The target was a YgjP-like metallopeptidase domain-containing protein from Slackia, and the sequence used may represent just one domain of it.

Target sequence: MSHSTQAVLEVAGEHIRVTRRRNQRRMYIRAKAPDGRIEVSAPWRMGDAEIKRFVSAHIGWIEQQRLQLAERERLNPGAPTPEEIAEWRAVVAAFTPVLVERWAPIMGVKPGKLAYRSMVSRWGSCNVKTGRICINVQLAAHPPECLEYVVVHELCHLLEASHGPRFKALMDTFLPDWREREAKLRGGIRR

The starting design was a 94-residue minibinder: MSFSKEQVKFYIKLLFKEFKEEGFDFSVDEITDYFKQLVEEFGIKNKEQKEIVKEALKEAIKLAKKDPKNAKDKEEKEFAKNFIKAAEKILKKL

The two are predicted to dock like this:
């Protein structure tokens, strides 16, 4: 069963793209570069009427976000906004524990704390001493198989610290299509 | 370094907010490790870039000192102190 669905709603003359996600608890609104289009991210079971009421109640705030987006794009083209980061963090924080619970027993590892950061040059990290795993929140903006790849990649560091042949053999065993998933991340991190 | 002064400020201040969203159970060492990773990613190459990062750290410290208004419990106050201590450690090493 799919983890998300998409729809379009009309509110006050605006066409609003809505993404509903399983395990998401809160609704988020943002203006999306470059055109300022409004996107909503919502819990799976939230109805259209509730989304429309929320958007309508926040029209003034939405216009303020569009103005801030325009200024930010002028100064730092393509940079993520604070609102995007908050939405991304909520998505990654909702799904990463589920992926860790699934993969850690399969891989025979016990990770430590999970952290979610706006990392500027990497998709994740693993502290092999403490088992702490950090996930870049921007993975929320990529296909869900990319987040799974990064989780497996960071858990794999608990078995093999370096990226040599042993690491790749483990990845081939646990996630045979990992190279295809990695390739989807080659556009890099927005910063 | 390929980051502007405003980008450096943004990401350093953002680190404080991201820790707050995850709760306040982080040691000085844990916070220091994340600061160190972020500063390394900026890729400081000269004195001017070093001063940009130092200035951003000082601003983050100021913000952490102002935040006690919302830090009503022991854990929030302790986190702010640990965050400041970690930022000061990075400042001293720069």

The site on the target was rich in positive charge. It ran from a helix bearing I85 and R89, across a stretch of strand and loop from K113 to R122, and also took in R132 and the terminal R191. Among the charges, I85, A115 and V120 offered small nonpolar surfaces. The binder met this site with its first two helices and the adjoining loops.

All structures here were computed, and every effect on binding is a prediction rather than a measurement. Each step made one or more substitutions in the incumbent, the best design up to that point. Binder residues named below are numbered 41 or lower, and higher numbers belong to the target.

Step 1 combined F3->D, F10->N and Q37->Y. In the binder's opening loop, F3 had rested against target V120 and R191, while F10 in helix 1 covered I85 and Q37 in helix 2 grazed M119, R122 and S125. The trio was predicted to weaken binding greatly, and no reliable pose emerged. Replacing two aromatic rings with small polar groups plausibly cost nonpolar contact, though the tyrosine could also have been responsible.

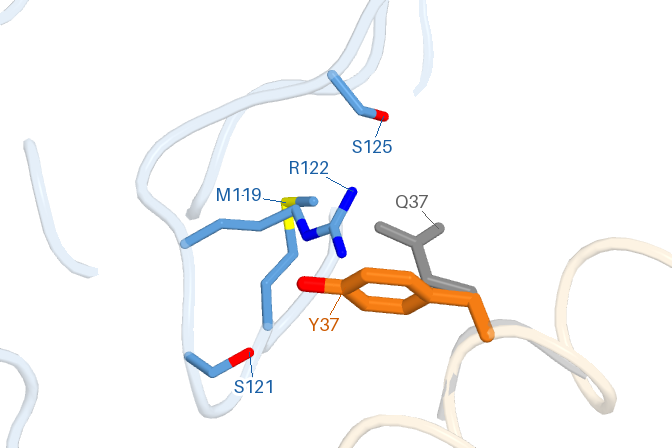
Q37->Y laid onto the earlier pose, with the old side chain in gray, the new one in orange, and target M119, S121, R122 and S125 in blue. Throughout, dashed lines are the polar contacts of just the one model drawn; a bond that most other predictions lack is treated as absent in the text.

Step 2 made Q37->H alone, changing the glutamine that lightly brushed target M119, R122 and S125. This was predicted to weaken binding sharply. The binder could not be placed with confidence, and such faint original contacts do not explain so large a loss. One possibility is that a rigid ring fitted poorly where a flexible side chain had been able to adjust.

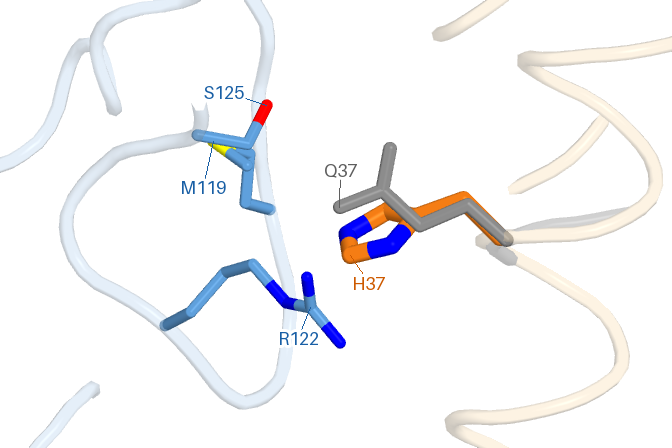
Q37->H overlaid on the earlier pose beside target M119, R122 and S125.

In step 3, the substitutions were F3->Q, E30->D and E41->F. F3 had touched target V120 and R191. On helix 2, E30 had formed salt bridges with K113 and R132, and E41 had hydrogen-bonded to V120 and S121 while pairing with R122. Predicted binding weakened drastically, leaving no trustworthy pose. A phenylalanine side chain can supply neither the charge nor the hydrogen bonds of glutamate, which may have been part of the cost.

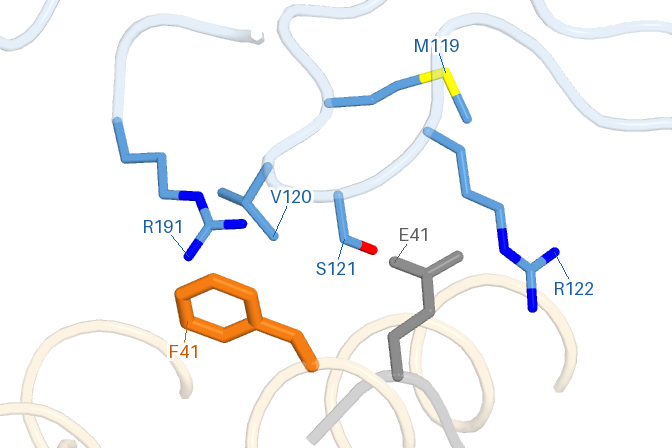
E41->F with target M119, V120, S121, R122 and R191.

Step 4 tried F10->L, at the helix 1 residue that lay against target I85. The substitution was predicted to weaken binding. The binder adopted a different pose, in which L10 had no consistent partner. Leucine is also hydrophobic, so the reach or flat face of phenylalanine probably mattered here.

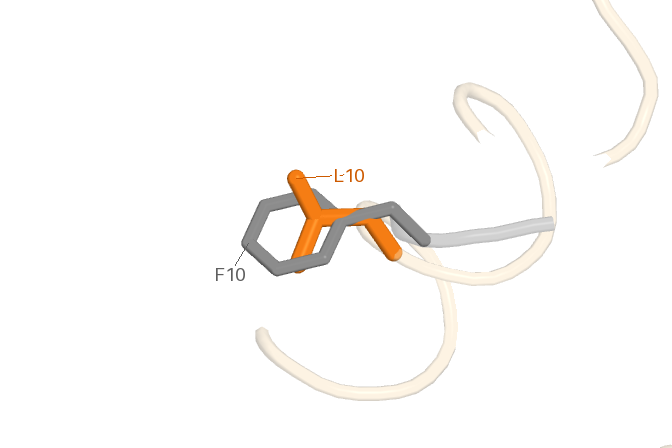
F10->L with the old binder laid onto the new pose and no target residue near enough to draw.

Step 5 brought together F3->Y, F10->A and Y11->W. Binder F3 and Y11 had shared target V120 and R191, and F10 had covered I85. The set was predicted to weaken binding severely, and it yielded no dependable pose. Alanine may have left I85 uncovered, or the two enlarged aromatics may have crowded their shared surface.

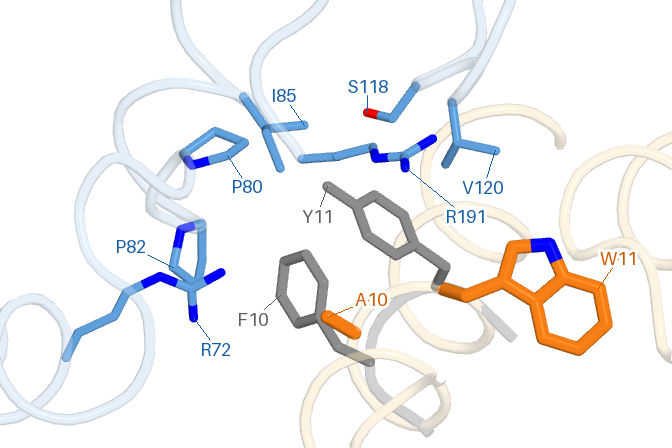
Y11->W and F10->A on the earlier pose, with target residues including I85, S118, V120 and R191.

Step 6 turned to E22->N in helix 1. The glutamate had formed salt bridges with target R89 and R117, touched A115 and hydrogen-bonded to the backbone of Y116. Predicted binding was essentially unchanged, so the starting design remained the incumbent. N22 gave up the salt bridges but kept the A115 contact and the backbone bond. Elsewhere, binder D25 replaced E30 as the charge partner of K113, and L15 replaced F19 against R117. The charge at position 22 therefore seemed dispensable, perhaps because other contacts compensated.

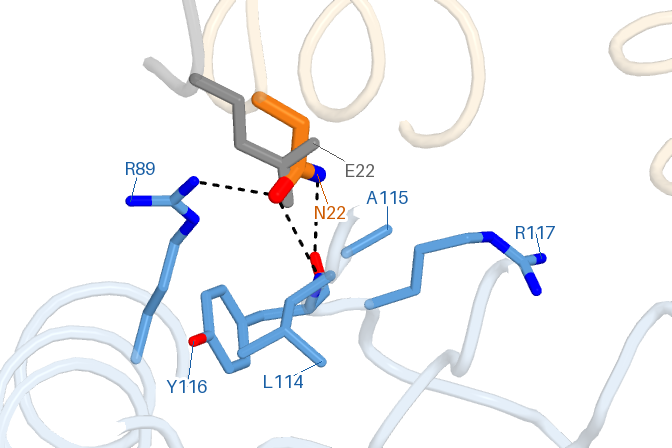
E22->N among target R89, A115, Y116 and R117.

For step 7, E18->Y was joined by E30->W and Q37->W. From helix 1, E18 had lain against target R117 and S118, hydrogen-bonding to both the backbone and side chain of the serine. E30 had paired with K113 and R132, and Q37 had skimmed the area around R122. Together the changes were predicted to weaken binding greatly. With no reliable pose to inspect, a reasonable guess is that adding three bulky rings and removing two acids suited this basic surface poorly.

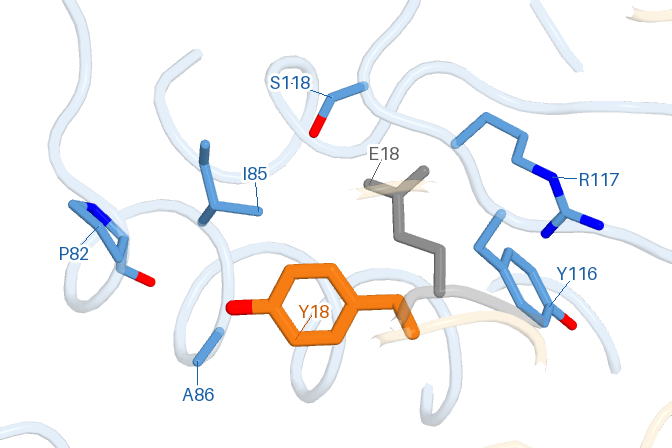
E18->Y superimposed on the earlier pose near target I85, Y116, R117 and S118.

Step 8 consisted of F3->Y, E21->D and Q37->H. F3 had contacted target V120 and R191, E21 in helix 1 had leaned on R89, and Q37 had just reached M119, R122 and S125. Modelled binding was far weaker, and the binder's placement was uncertain. The histidine had done similar damage alone and could account for this result, so little can be concluded about the other two substitutions.

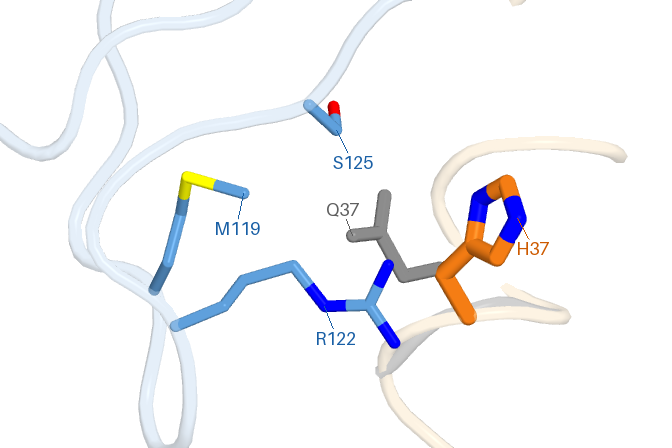
Q37->H set onto the earlier pose, with target M119, R122 and S125.

Step 9 made the single substitution E41->D in helix 2. The glutamate had sat against target V120 and S121, hydrogen-bonded to both and formed a salt bridge with R122. The change was predicted to strengthen binding, and this variant became the incumbent. D41 retained the packing and salt bridge without those hydrogen bonds. In the binder's connecting loop, D25 gained a salt bridge to K113 and F26 settled against A115, while E22 lost its bridge to R117 and Y34 its hydrogen bond to R132. An acid shorter by one methylene may have let the binder seat that loop more favorably.

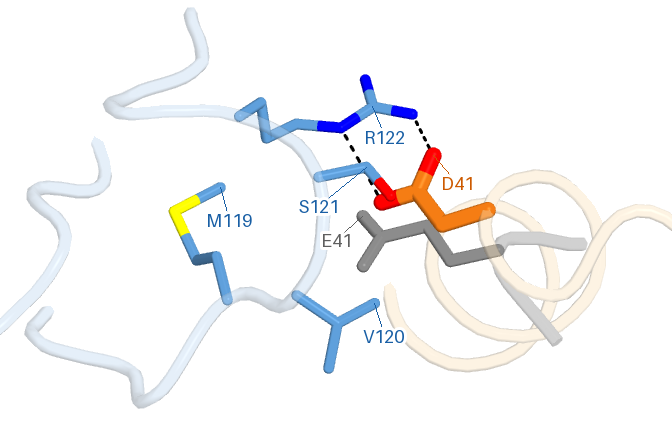
E41->D beside target M119, V120, S121 and R122.

With D41 carried forward, step 10 added F19->L, E21->A and E22->D, all in helix 1. In the incumbent, F19 had no persistent target contact, E21 rested on R89, and E22 paired with R89 while touching A115 and Y116. This combination was predicted to strengthen binding, and all three substitutions passed into the new incumbent. L19 and A21 only grazed R117 and R89, respectively. D22 kept the R89 bridge and A115 contact and hydrogen-bonded to the Y116 backbone. Binder D25 gained a bridge to R132, while Y34 lost contact with R132 and C134. The shorter acid may have fitted the target strand better, but no substitution can be credited individually.

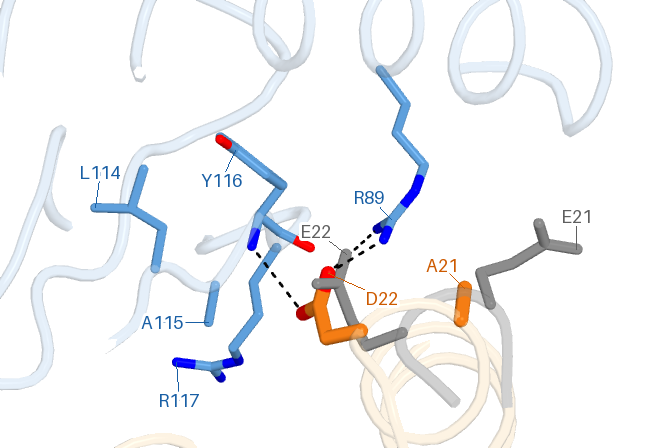
E22->D and E21->A with target R89, A115, Y116 and R117.

Step 11 applied F3->P, E18->I and E30->D. F3 had still covered target V120 and R191, E18 had held S118 and touched R117, and E30 had paired with R132. The result was a steep weakening of predicted binding, with no credible pose. Isoleucine cannot reproduce the side-chain hydrogen bonds to S118, although losing the aromatic ring or shortening the acid may also have mattered.

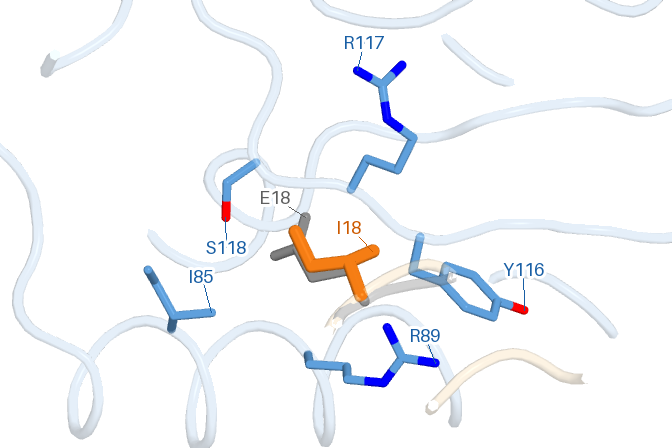
E18->I overlaid on the earlier pose near target I85, R89, R117 and S118.

Step 12 grouped E18->A, D22->S and D41->E. E18 had bonded to target S118, and D22 had engaged R89, A115 and Y116. In this incumbent, D41 lay against V120 and S121 and hydrogen-bonded to the latter. The group was predicted to weaken binding heavily, and no pose could be trusted. Restoring E41 reversed an earlier gain, and truncating E18 probably added to the loss by removing its grip on S118.

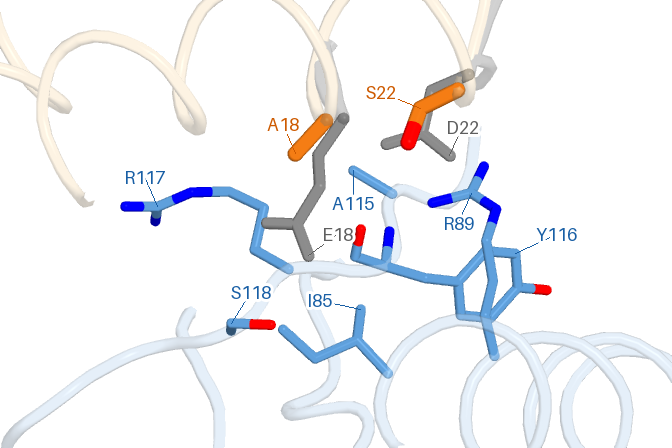
D22->S and E18->A on the earlier pose, with target R89, A115, Y116, R117 and S118.

Step 13 tested Q37->A, at a glutamine that by then rested against target R122. Binding was predicted to stay about the same, and the incumbent was kept. A37 made no lasting contact, while binder Y34 regained C134 and D41 stopped packing against S121. Since alanine was tolerated and histidine had not been, the glutamine apparently contributed little, and the earlier penalty more likely came from what the ring introduced.

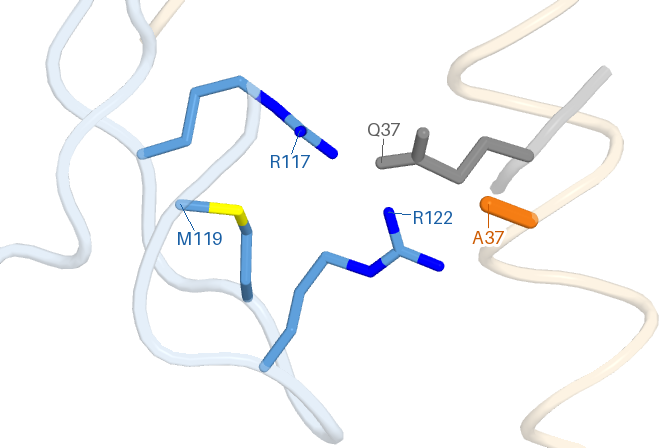
Q37->A near target R117, M119 and R122.

In step 14, helix 1 received E18->L, A21->V and D22->I. E18 had contacted target R117 and S118, A21 had brushed R89, and D22 had paired with R89 and bonded to the Y116 backbone. These substitutions were predicted to weaken binding greatly, and the pose was unresolved. The likely difficulty was that purely nonpolar side chains offered no partners to the arginines and backbone groups facing them.

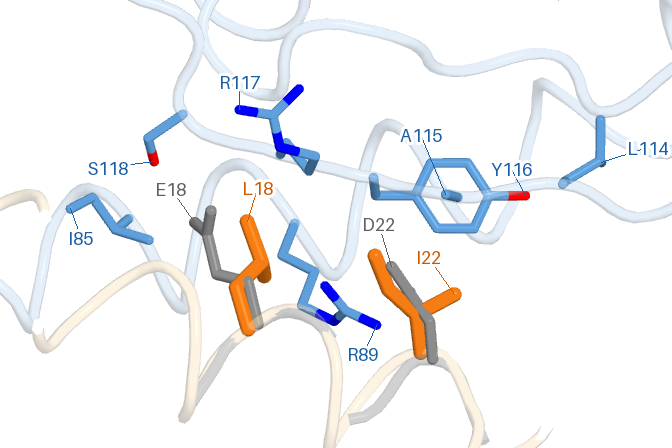
E18->L and D22->I laid onto the earlier pose beside target R89, A115, Y116, R117 and S118.

Step 15 isolated D22->S, replacing the aspartate that bridged to target R89, touched A115 and bonded to the Y116 backbone. There was no appreciable change in predicted binding, and the incumbent stood. Serine preserved the A115 contact and backbone bond without the salt bridge, much as asparagine had. Elsewhere, binder L15 and D41 lost packing against R117 and S121, respectively, and Y34 gained C134. Hydrogen bonding appeared to matter more than charge here, which suggests that the loss in step 12 arose mainly from the other substitutions.

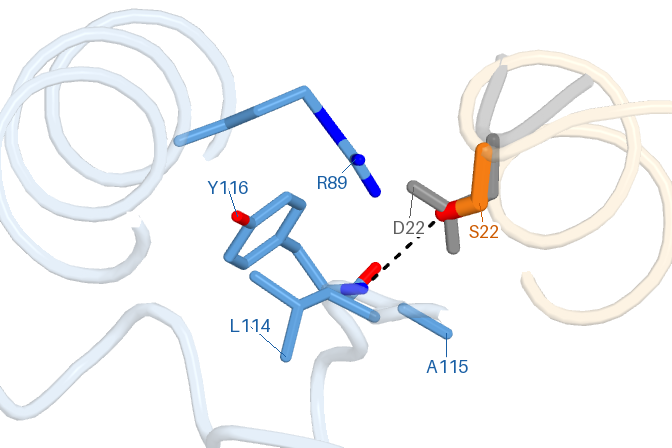
D22->S with target R89, L114, A115 and Y116.

Step 16 combined L15->Q, D25->Q and D41->S. L15 had lain along target R117, D25 had formed salt bridges with K113 and R132, and D41 had contacted V120 and S121. The combination was predicted to weaken binding sharply and gave no dependable pose. Neutralizing an acid between two basic residues is a plausible cause, though the other two changes could have contributed.

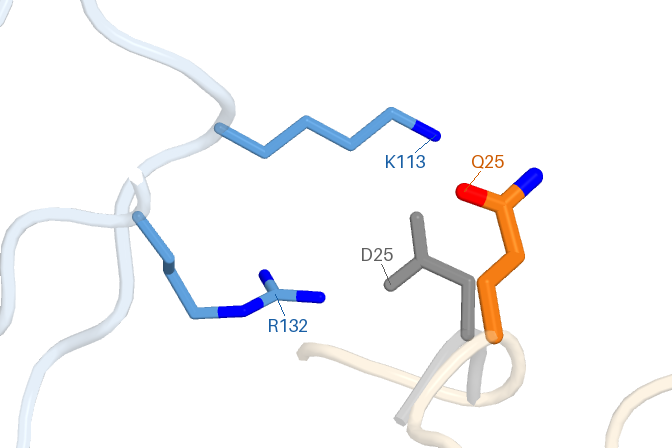
D25->Q superimposed on the earlier pose with target K113 and R132.

The best design overall came from step 10. It carried F19->L, E21->A, E22->D and E41->D, had a confidently modelled interface, and was predicted to bind far more strongly than the start.

Final sequence: MSFSKEQVKFYIKLLFKELKADGFDFSVDEITDYFKQLVEDFGIKNKEQKEIVKEALKEAIKLAKKDPKNAKDKEEKEFAKNFIKAAEKILKKL

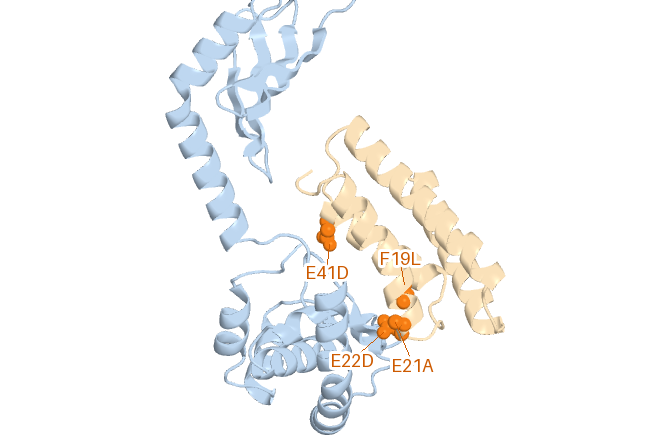
The whole final complex, with the target in pale blue, the binder in pale orange and the side chains that differ from the start as orange spheres.

Against this target, the predictions favored a binder that combined nonpolar cover with well-placed acids. Aromatic F3 and Y11 lay over target V120 and R191, with L38 also on V120 and Q7 bonding to the R191 backbone. F10 covered I85, where leucine was a poorer substitute. L15 and Y34 lay against R117, and F26 against A115 and R132. Of these binder positions, only 10 was tested alone.

For the polar contacts, the predictions favored aspartate over glutamate at binder position 41, beside target V120 and S121. Position 22 accepted charged or neutral side chains that could hydrogen-bond to the Y116 backbone. The best design also kept E18 on S118, D25 between K113 and R132, and E30 on R132, although the evidence for these came only from modelled contacts and combined substitutions. Position 37 tolerated glutamine or alanine. The changes to avoid, as far as the predictions showed, were a ring at position 37, combinations that stripped the aromatics from positions 3 and 10, and combinations that put hydrophobic side chains in place of the acids at 18, 22, 30 and 41.